The binder covers a largely hydrophobic β-sheet face, with an adjoining helix and loops, on a PII-like signaling protein from Marinifilaceae.

Target sequence: MKVVIIFCVKAFYKELKQVYNKAGIDAYSEFDVRGYTNKRSGKCEAPNWFASSKDHYDSIATFSFLNQEKGDVLMKQIEEFNKGIDCCSPIHAYMLDVEKFI

Starting minibinder, 79 residues: SNGYVDIDKGVTPEQLRQALGDLISFAESFFERTRDPTARRNVIMVLRILIANVRKRPDAIDPEVQRLLDELIAIVEGQ

The predicted pose of the binder on its target:
Amino acid sequence: MKVVIIFCVKAFYKELKQVYNKAGIDAYSEFDVRGYTNKRSGKCEAPNWFASSKDHYDSIATFSFLNQEKGDVLMKQIEEFNKGIDCCSPIHAYMLDVEKFI
Amino acid sequence: SNGYVDIDKGVTPEQLRQALGDLISFAESFFERTRDPTARRNVIMVLRILIANVRKRPDAIDPEVQRLLDELIAIVEGQ
């Protein structure tokens, strides 16, 4: 079993939901989070959002527990979505093995 | 660094820095906000699995990755 962890600015939330619907994934958890783009990655100069993001949640994190096939479909659709944007806020998606719990 | 990483298939230090940065920001927001014990336990378990998977890639763990990994471990263990 796989878990896919997705981070998305709220501006792309509708597009992320469309990706989930296209992949046939109807069970996932959503959480509001402070901005996932931070100075540690160093690639895009966000405004000084570190101070503002302490009191402000502008992003969504989602967790999906999927079989290999649905995991691969979801990851591919995120990759294709990111190719179509030219901004500093791509959707981040991370897939890893989960043994037999959750 | 455009947001797609399968940790089980190989990663670079840059990809791990991005992933760990995202996970630290998530963990701080989640544990600050979420009181439900079942949700907290499940997220702790997922984060521990991720930490273990990153440790299987010592070739991708440079000093900055190690520092971020230690920070994430401290957040998870503080719960």
């Amino acid at each position: 079993m796989k878990v896919v962890i997705i981070f998305c600015v709220k501006a792309f939330y509708k597009e992320l939901k469309q990706v989930y619907n296209k992949a046939g994934i109807d069970a996932y958890s959503e959480f509001d989070v402070r901005g996932y783009t931070n100075k540690r990655s160093g690639k895009c100069e966000a405004p000084n959002w570190f101070a503002s993001s302490k009191d402000h949640y502008d992003s969504i994190a989602t967790f999906s527990f999927l079989n290999q096939e649905k995991g691969d479909v979801l990851m591919k659709q995120i990759e294709e979505f990111n190719k179509g944007i030219d901004c500093c806020s791509p959707i981040h998606a991370y897939m890893l093995d989960v043994e037999k719990f959750i | 660094s455009n947001g797609y990483v399968d940790i089980d298939k190989g990663v670079t230090p840059e990809q791990l820095r991005q992933a760990l940065g995202d996970l630290i920001s998530f963990a701080e927001s989640f544990f600050e906000r979420t009181r439900d014990p079942t949700a907290r336990r499940n997220v702790i378990m997922v984060l521990r699995i991720l930490i273990a998977n990153v440790r299987k890639r010592p070739d991708a763990i440079d000093p900055e990755v190690q520092r971020l990994l230690d920070e994430l471990i401290a957040i998870v263990e503080g719960q």

A short binder strand pairs with the backbone of target Ala93 and Met95, while the binder's first two helices lie across the sheet. All structures and outcomes here are computed, and none has been checked by experiment. Each mutant is compared with the baseline, the best design so far.

F30V changes binder Phe30, which rests against target Phe31 from the first helix. Does binding get worse or better?

Prediction: Far better, most likely, and F30V enters the baseline. Val30 still touches target Phe31, while the binder's second helix gains contacts: Met45 and Ile49 with target Phe65, and Asn53 with target Leu96. Removing the bulky ring may let both helices settle onto the sheet.

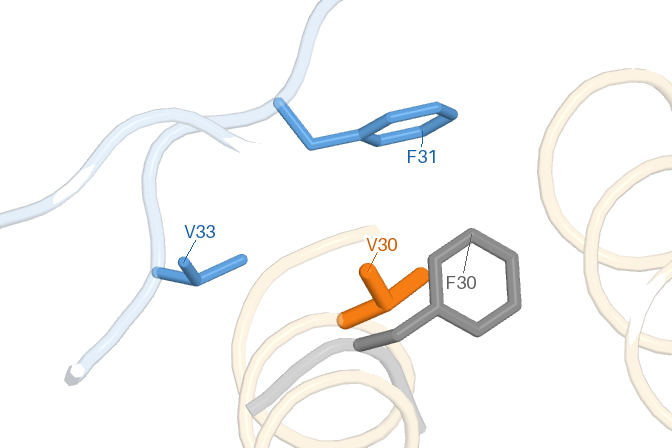
F30V beside target Phe31 and Val33, with the old side chain gray, the new one orange and target residues blue. Throughout, dashed lines are the polar contacts of just the one model drawn; a bond that most other predictions lack is treated as absent in the text.

Binder Gln18, in the first helix, touches target His92 and hydrogen-bonds to target Tyr94. Would Q18E compromise the binder's hold?

Prediction: Unlikely; the hold probably stays about the same, and the baseline stands. Glu18 keeps the His92 contact but loses the hydrogen bond, which suggests that this bond contributes little.

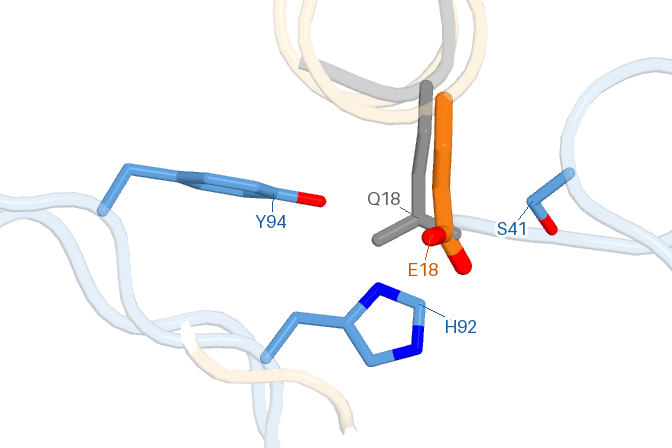
Q18E with target Ser41, His92 and Tyr94.

Binder Val46, in the second helix, sits against target Ile5, Phe63 and Phe65. What does V46I do to affinity?

Prediction: It lowers the expected affinity sharply, so Val46 stays. Isoleucine touches both rings but loses Ile5, and binder Ile49 parts from target Phe65 and Leu96. Even one extra carbon seems to disturb the surrounding fit.

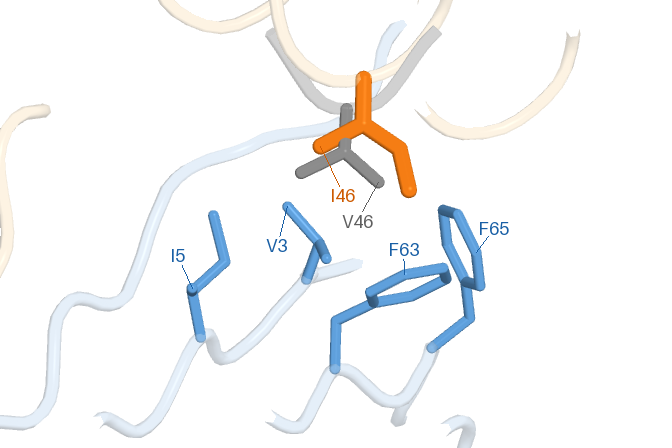
V46I among target Val3, Ile5, Phe63 and Phe65.

V30Q puts a polar amide where binder Val30 meets target Phe31. How does this mutant stack up against the baseline?

Prediction: Behind it in modelled binding, so Val30 remains. Gln30 keeps the contact and hydrogen-bonds to the backbone of target Asp32, but binder Leu23 and Ser29 lose touch with target Ile5 and Val33, respectively. A compact nonpolar group apparently suits this spot better than an amide or a large ring.

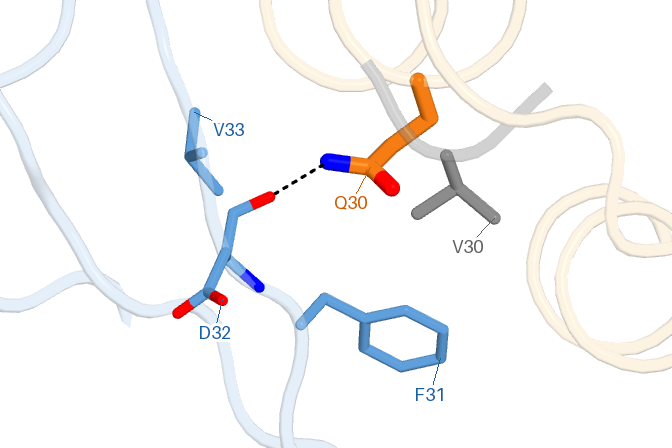
V30Q with target Phe31, Asp32 and Val33.

Binder Asn53, in the second helix, touches target Leu96 and hydrogen-bonds to the backbone of target Asp97. Is binding worse or better with N53E?

Prediction: Much worse, most likely, and the edit is dropped. Glu53 still reaches Leu96, but the hydrogen bond goes, and binder Met45 and Ile49 leave target Phe65. Glutamate lacks the amide's hydrogen-bond donor and brings negative charge near Asp97; either could contribute.

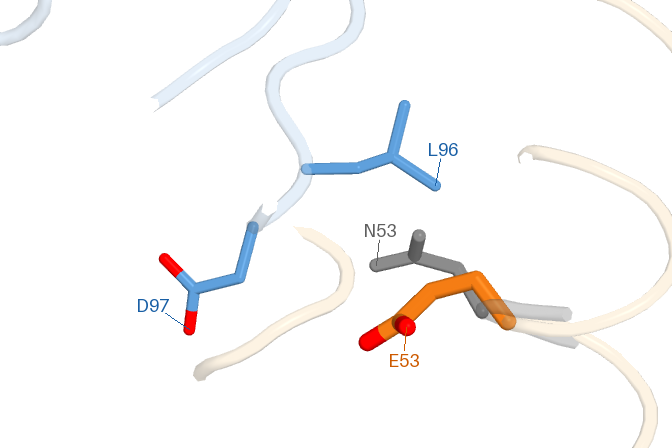
N53E beside target Leu96 and Asp97.

V46M lengthens the binder side chain that contacts target Ile5, Phe63 and Phe65. Would it loosen the hold?

Prediction: Yes, it is expected to loosen it greatly, so Val46 stays. Met46 retains Ile5 and Phe63 but loses target Phe65, as do binder Met45 and Ile49. Binder Phe26 also separates from target Phe63. The longer chain probably crowds its neighbours.

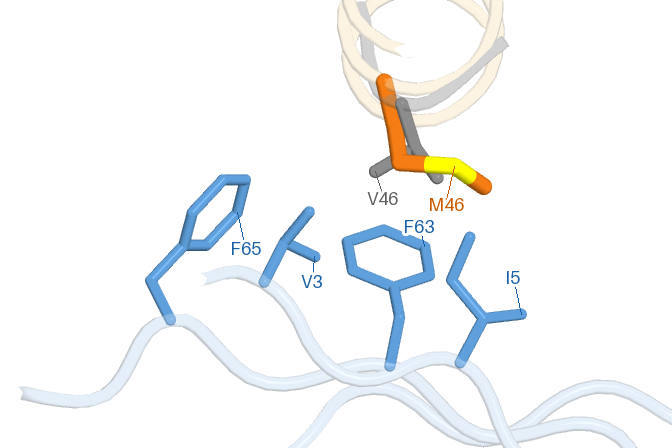
V46M among target Val3, Ile5, Phe63 and Phe65.

Q18V removes the amide of binder Gln18, which touches target His92 and bonds to target Tyr94. What happens to affinity?

Prediction: Computed affinity is essentially unchanged, and Gln18 is kept. Val18 only grazes those residues, again suggesting that this position carries little of the interface.

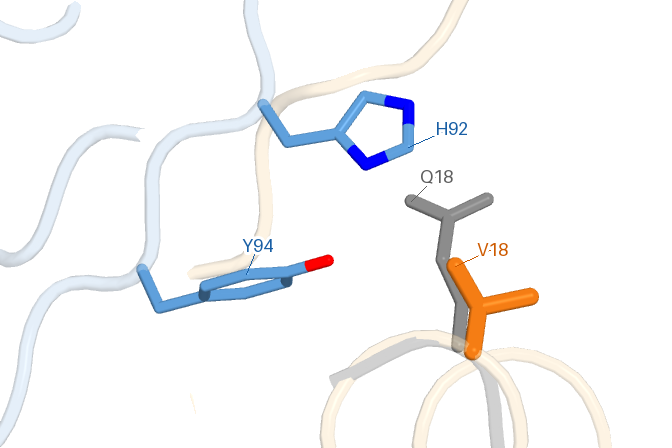
Q18V beside target His92 and Tyr94.

Binder Leu23, in the first helix, nestles against target Ile5, Phe7 and Tyr94. How does L23M compare with the baseline?

Prediction: Ahead of it in modelled binding, making the baseline F30V+L23M. Met23 touches the same residues, so the contacts alone do not explain the gain. Its flexible, unbranched chain may fit this hydrophobic patch more comfortably.

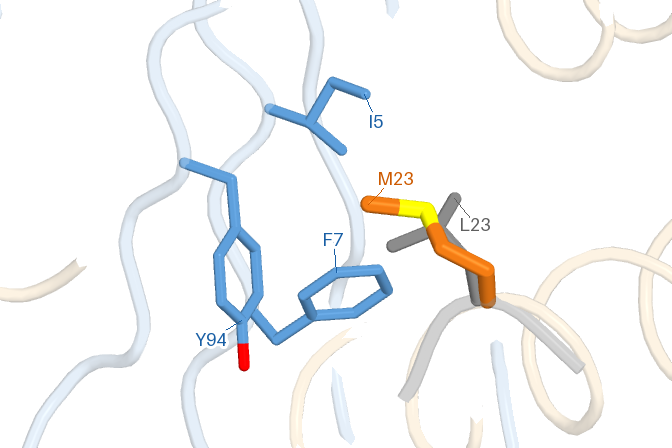
L23M with target Ile5, Phe7 and Tyr94.

With Met23 in the binder, Val46 still meets target Ile5, Phe63 and Phe65. Does V46M make binding worse or better in this setting?

Prediction: Worse, most likely, and the baseline stands. Met46 keeps those partners and adds target Val3, but binder Met23, Phe26 and Val43 lose target Tyr94, Phe63 and Phe31, respectively. Added bulk here appears to cost packing elsewhere.

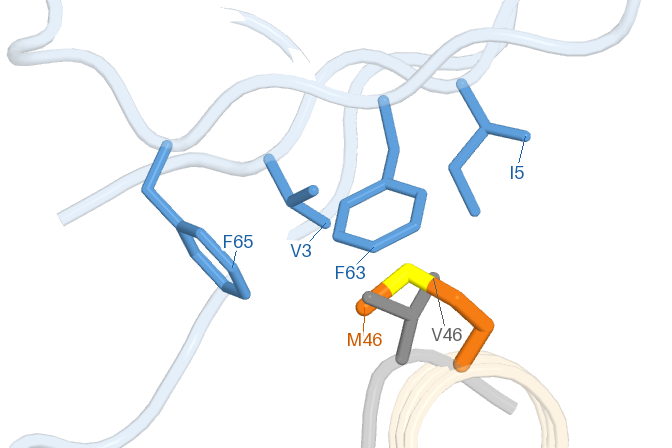
V46M with target Val3, Ile5, Phe63 and Phe65.

Tyr4, on the binder's strand, lies against target Ala93. Would Y4Q compromise the hold?

Prediction: Unlikely; the hold is expected to tighten, and Y4Q joins the baseline. Gln4 contacts Ile78 and Glu79 on the target's helix and hydrogen-bonds to target Asn82. Farther away, binder Ser25 bonds to the backbone of target Arg34, while binder Glu32 forms a salt bridge with that arginine and a hydrogen bond with target Tyr57. A slimmer amide plausibly suits the partly polar helix surface.

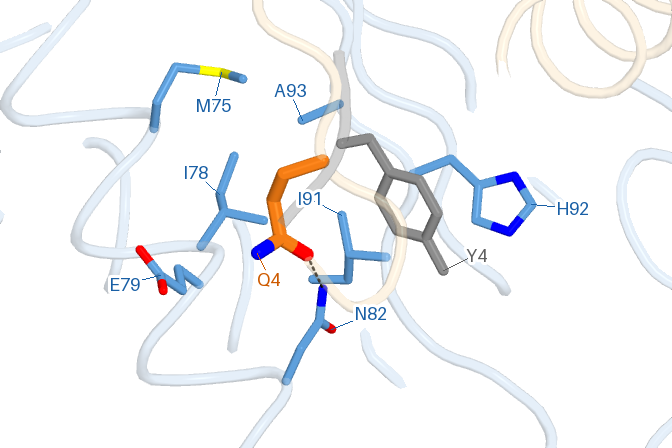
Y4Q with target residues including Ile78, Glu79, Asn82 and Ala93.

Binder Ala19, in the first helix, touches target Tyr94. What does A19F do to affinity?

Prediction: Modelled affinity falls steeply, so Ala19 stays. Phe19 reaches target Tyr94 and Leu96, but binder Met23 loses Tyr94, and binder Ser25 and Glu32 lose their bonds to target Arg34. The ring may act as a wedge that shifts the helix.

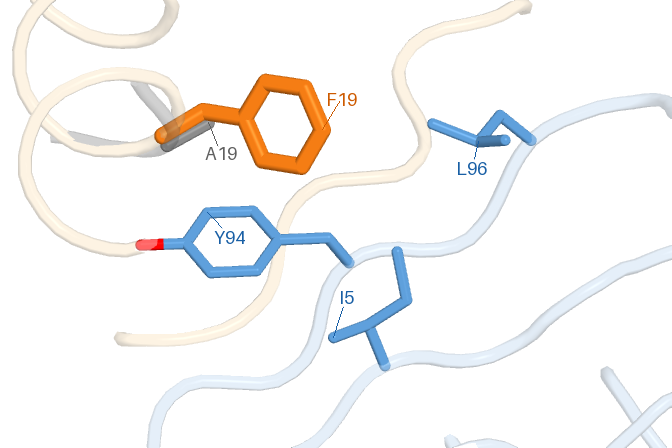
A19F among target Ile5, Tyr94 and Leu96.

Asp8, in a binder loop, forms a salt bridge with target Lys2 and lies near the like charge of target Asp97. Where does D8E stand against the baseline?

Prediction: Roughly level in computed binding, so Asp8 remains. Glu8 adds contact with Asp97, but the attraction and repulsion both persist, which probably explains the tie.

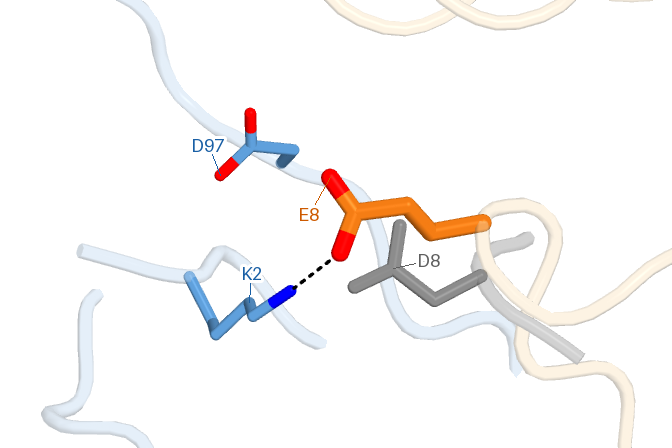
D8E beside target Lys2 and Asp97.

Binder Arg33, in the first helix, forms a salt bridge with target Asp32 and leans on target Tyr57. Does R33Y worsen or improve binding?

Prediction: Most likely neither, and Arg33 is retained. Tyr33 touches both residues and hydrogen-bonds to the Asp32 backbone. Either these contacts compensate, or the salt bridge matters little.

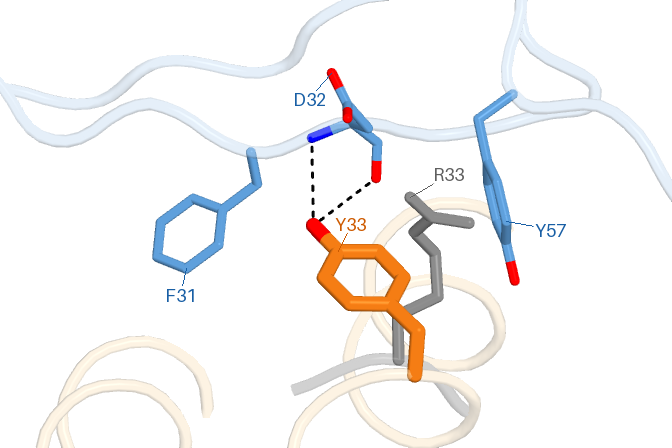
R33Y with target Phe31, Asp32 and Tyr57.

Binder Gly21, in the first helix, makes no lasting contact with the target. Would G21K weaken the hold?

Prediction: Unlikely; the expected hold is much the same, and the baseline stands. Lys21 finds no stable partner either. Binder Gln18 loses its hydrogen bond to target Tyr94, at no apparent cost.

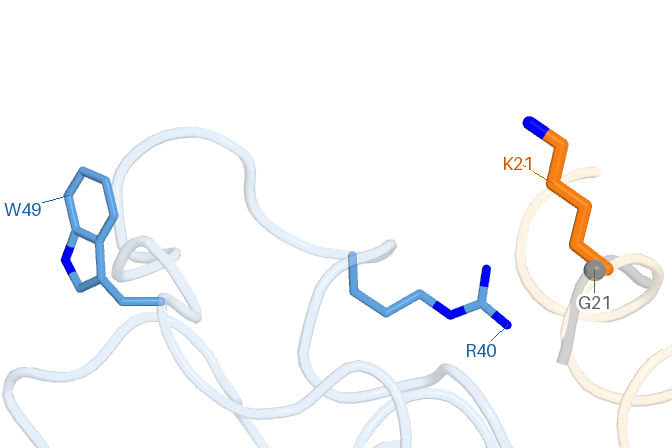
G21K with target Arg40 and Trp49.

Ile7, in a binder loop, pairs backbone to backbone with target Met95 and touches target Leu96. How does I7M affect affinity?

Prediction: It leaves computed affinity about unchanged, so Ile7 stays. Met7 preserves both interactions, probably the reason it is tolerated. Target Asp97 gains a salt bridge with binder Lys56 but loses packing with binder Asn53.

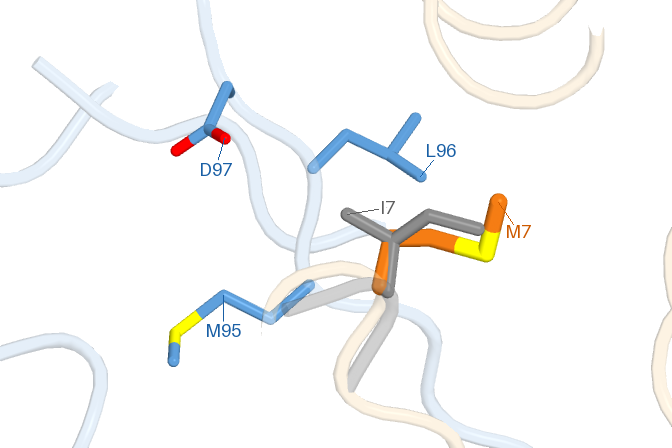
I7M beside target Met95, Leu96 and Asp97.

R33E reverses the charge of binder Arg33, which pairs with target Asp32 and touches target Tyr57. How does this mutant measure up to the baseline?

Prediction: Roughly level in modelled binding, and the edit is not carried forward. Glu33 loses the salt bridge and only brushes Tyr57, suggesting that these contacts are dispensable.

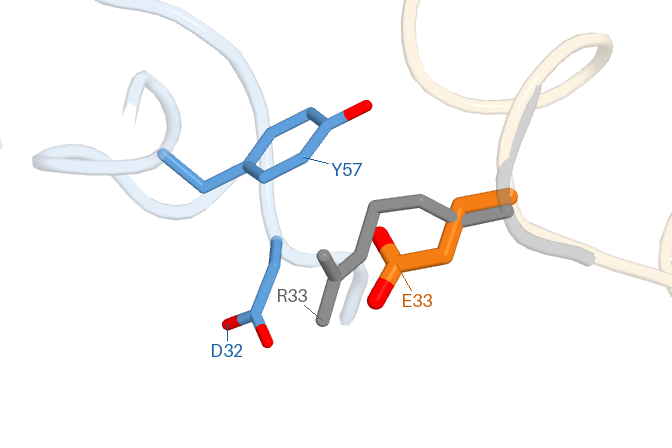
R33E beside target Asp32 and Tyr57.

The best design overall is F30V+L23M+Y4Q, which ranks far above the start in predicted binding and has a confidently modelled interface.

Its sequence: SNGQVDIDKGVTPEQLRQALGDMISFAESVFERTRDPTARRNVIMVLRILIANVRKRPDAIDPEVQRLLDELIAIVEGQ

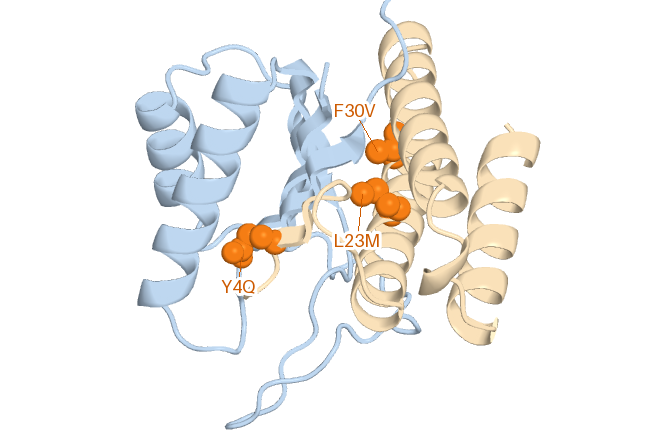
The whole final complex, with the target pale blue, the binder pale orange and the side chains changed by F30V+L23M+Y4Q as orange spheres.

The predictions favor a binder that pairs its backbone with target Ala93 and Met95 and lays closely fitted hydrophobic side chains across the sheet. That means compact valine at binder position 30 against target Phe31, flexible methionine at 23 against target Ile5, Phe7 and Tyr94, small alanine at 19, and valine at 46 against target Ile5, Phe63 and Phe65. Around this core, amides are favored: binder Gln4 for target Asn82, and binder Asn53 for the backbone of target Asp97. Binder Phe26 packs broadly on the sheet and binder Asp22 hydrogen-bonds to target His92 and Tyr94, though no mutant tests either.

Binder positions 7, 8, 18, 21 and 33 tolerate the edits tried without benefiting. The predictions argue against phenylalanine at 19 or 30, glutamine at 30, glutamate at 53 and enlarging Val46: on this surface, a side chain that reaches more of the target can still cost its neighbours their fit.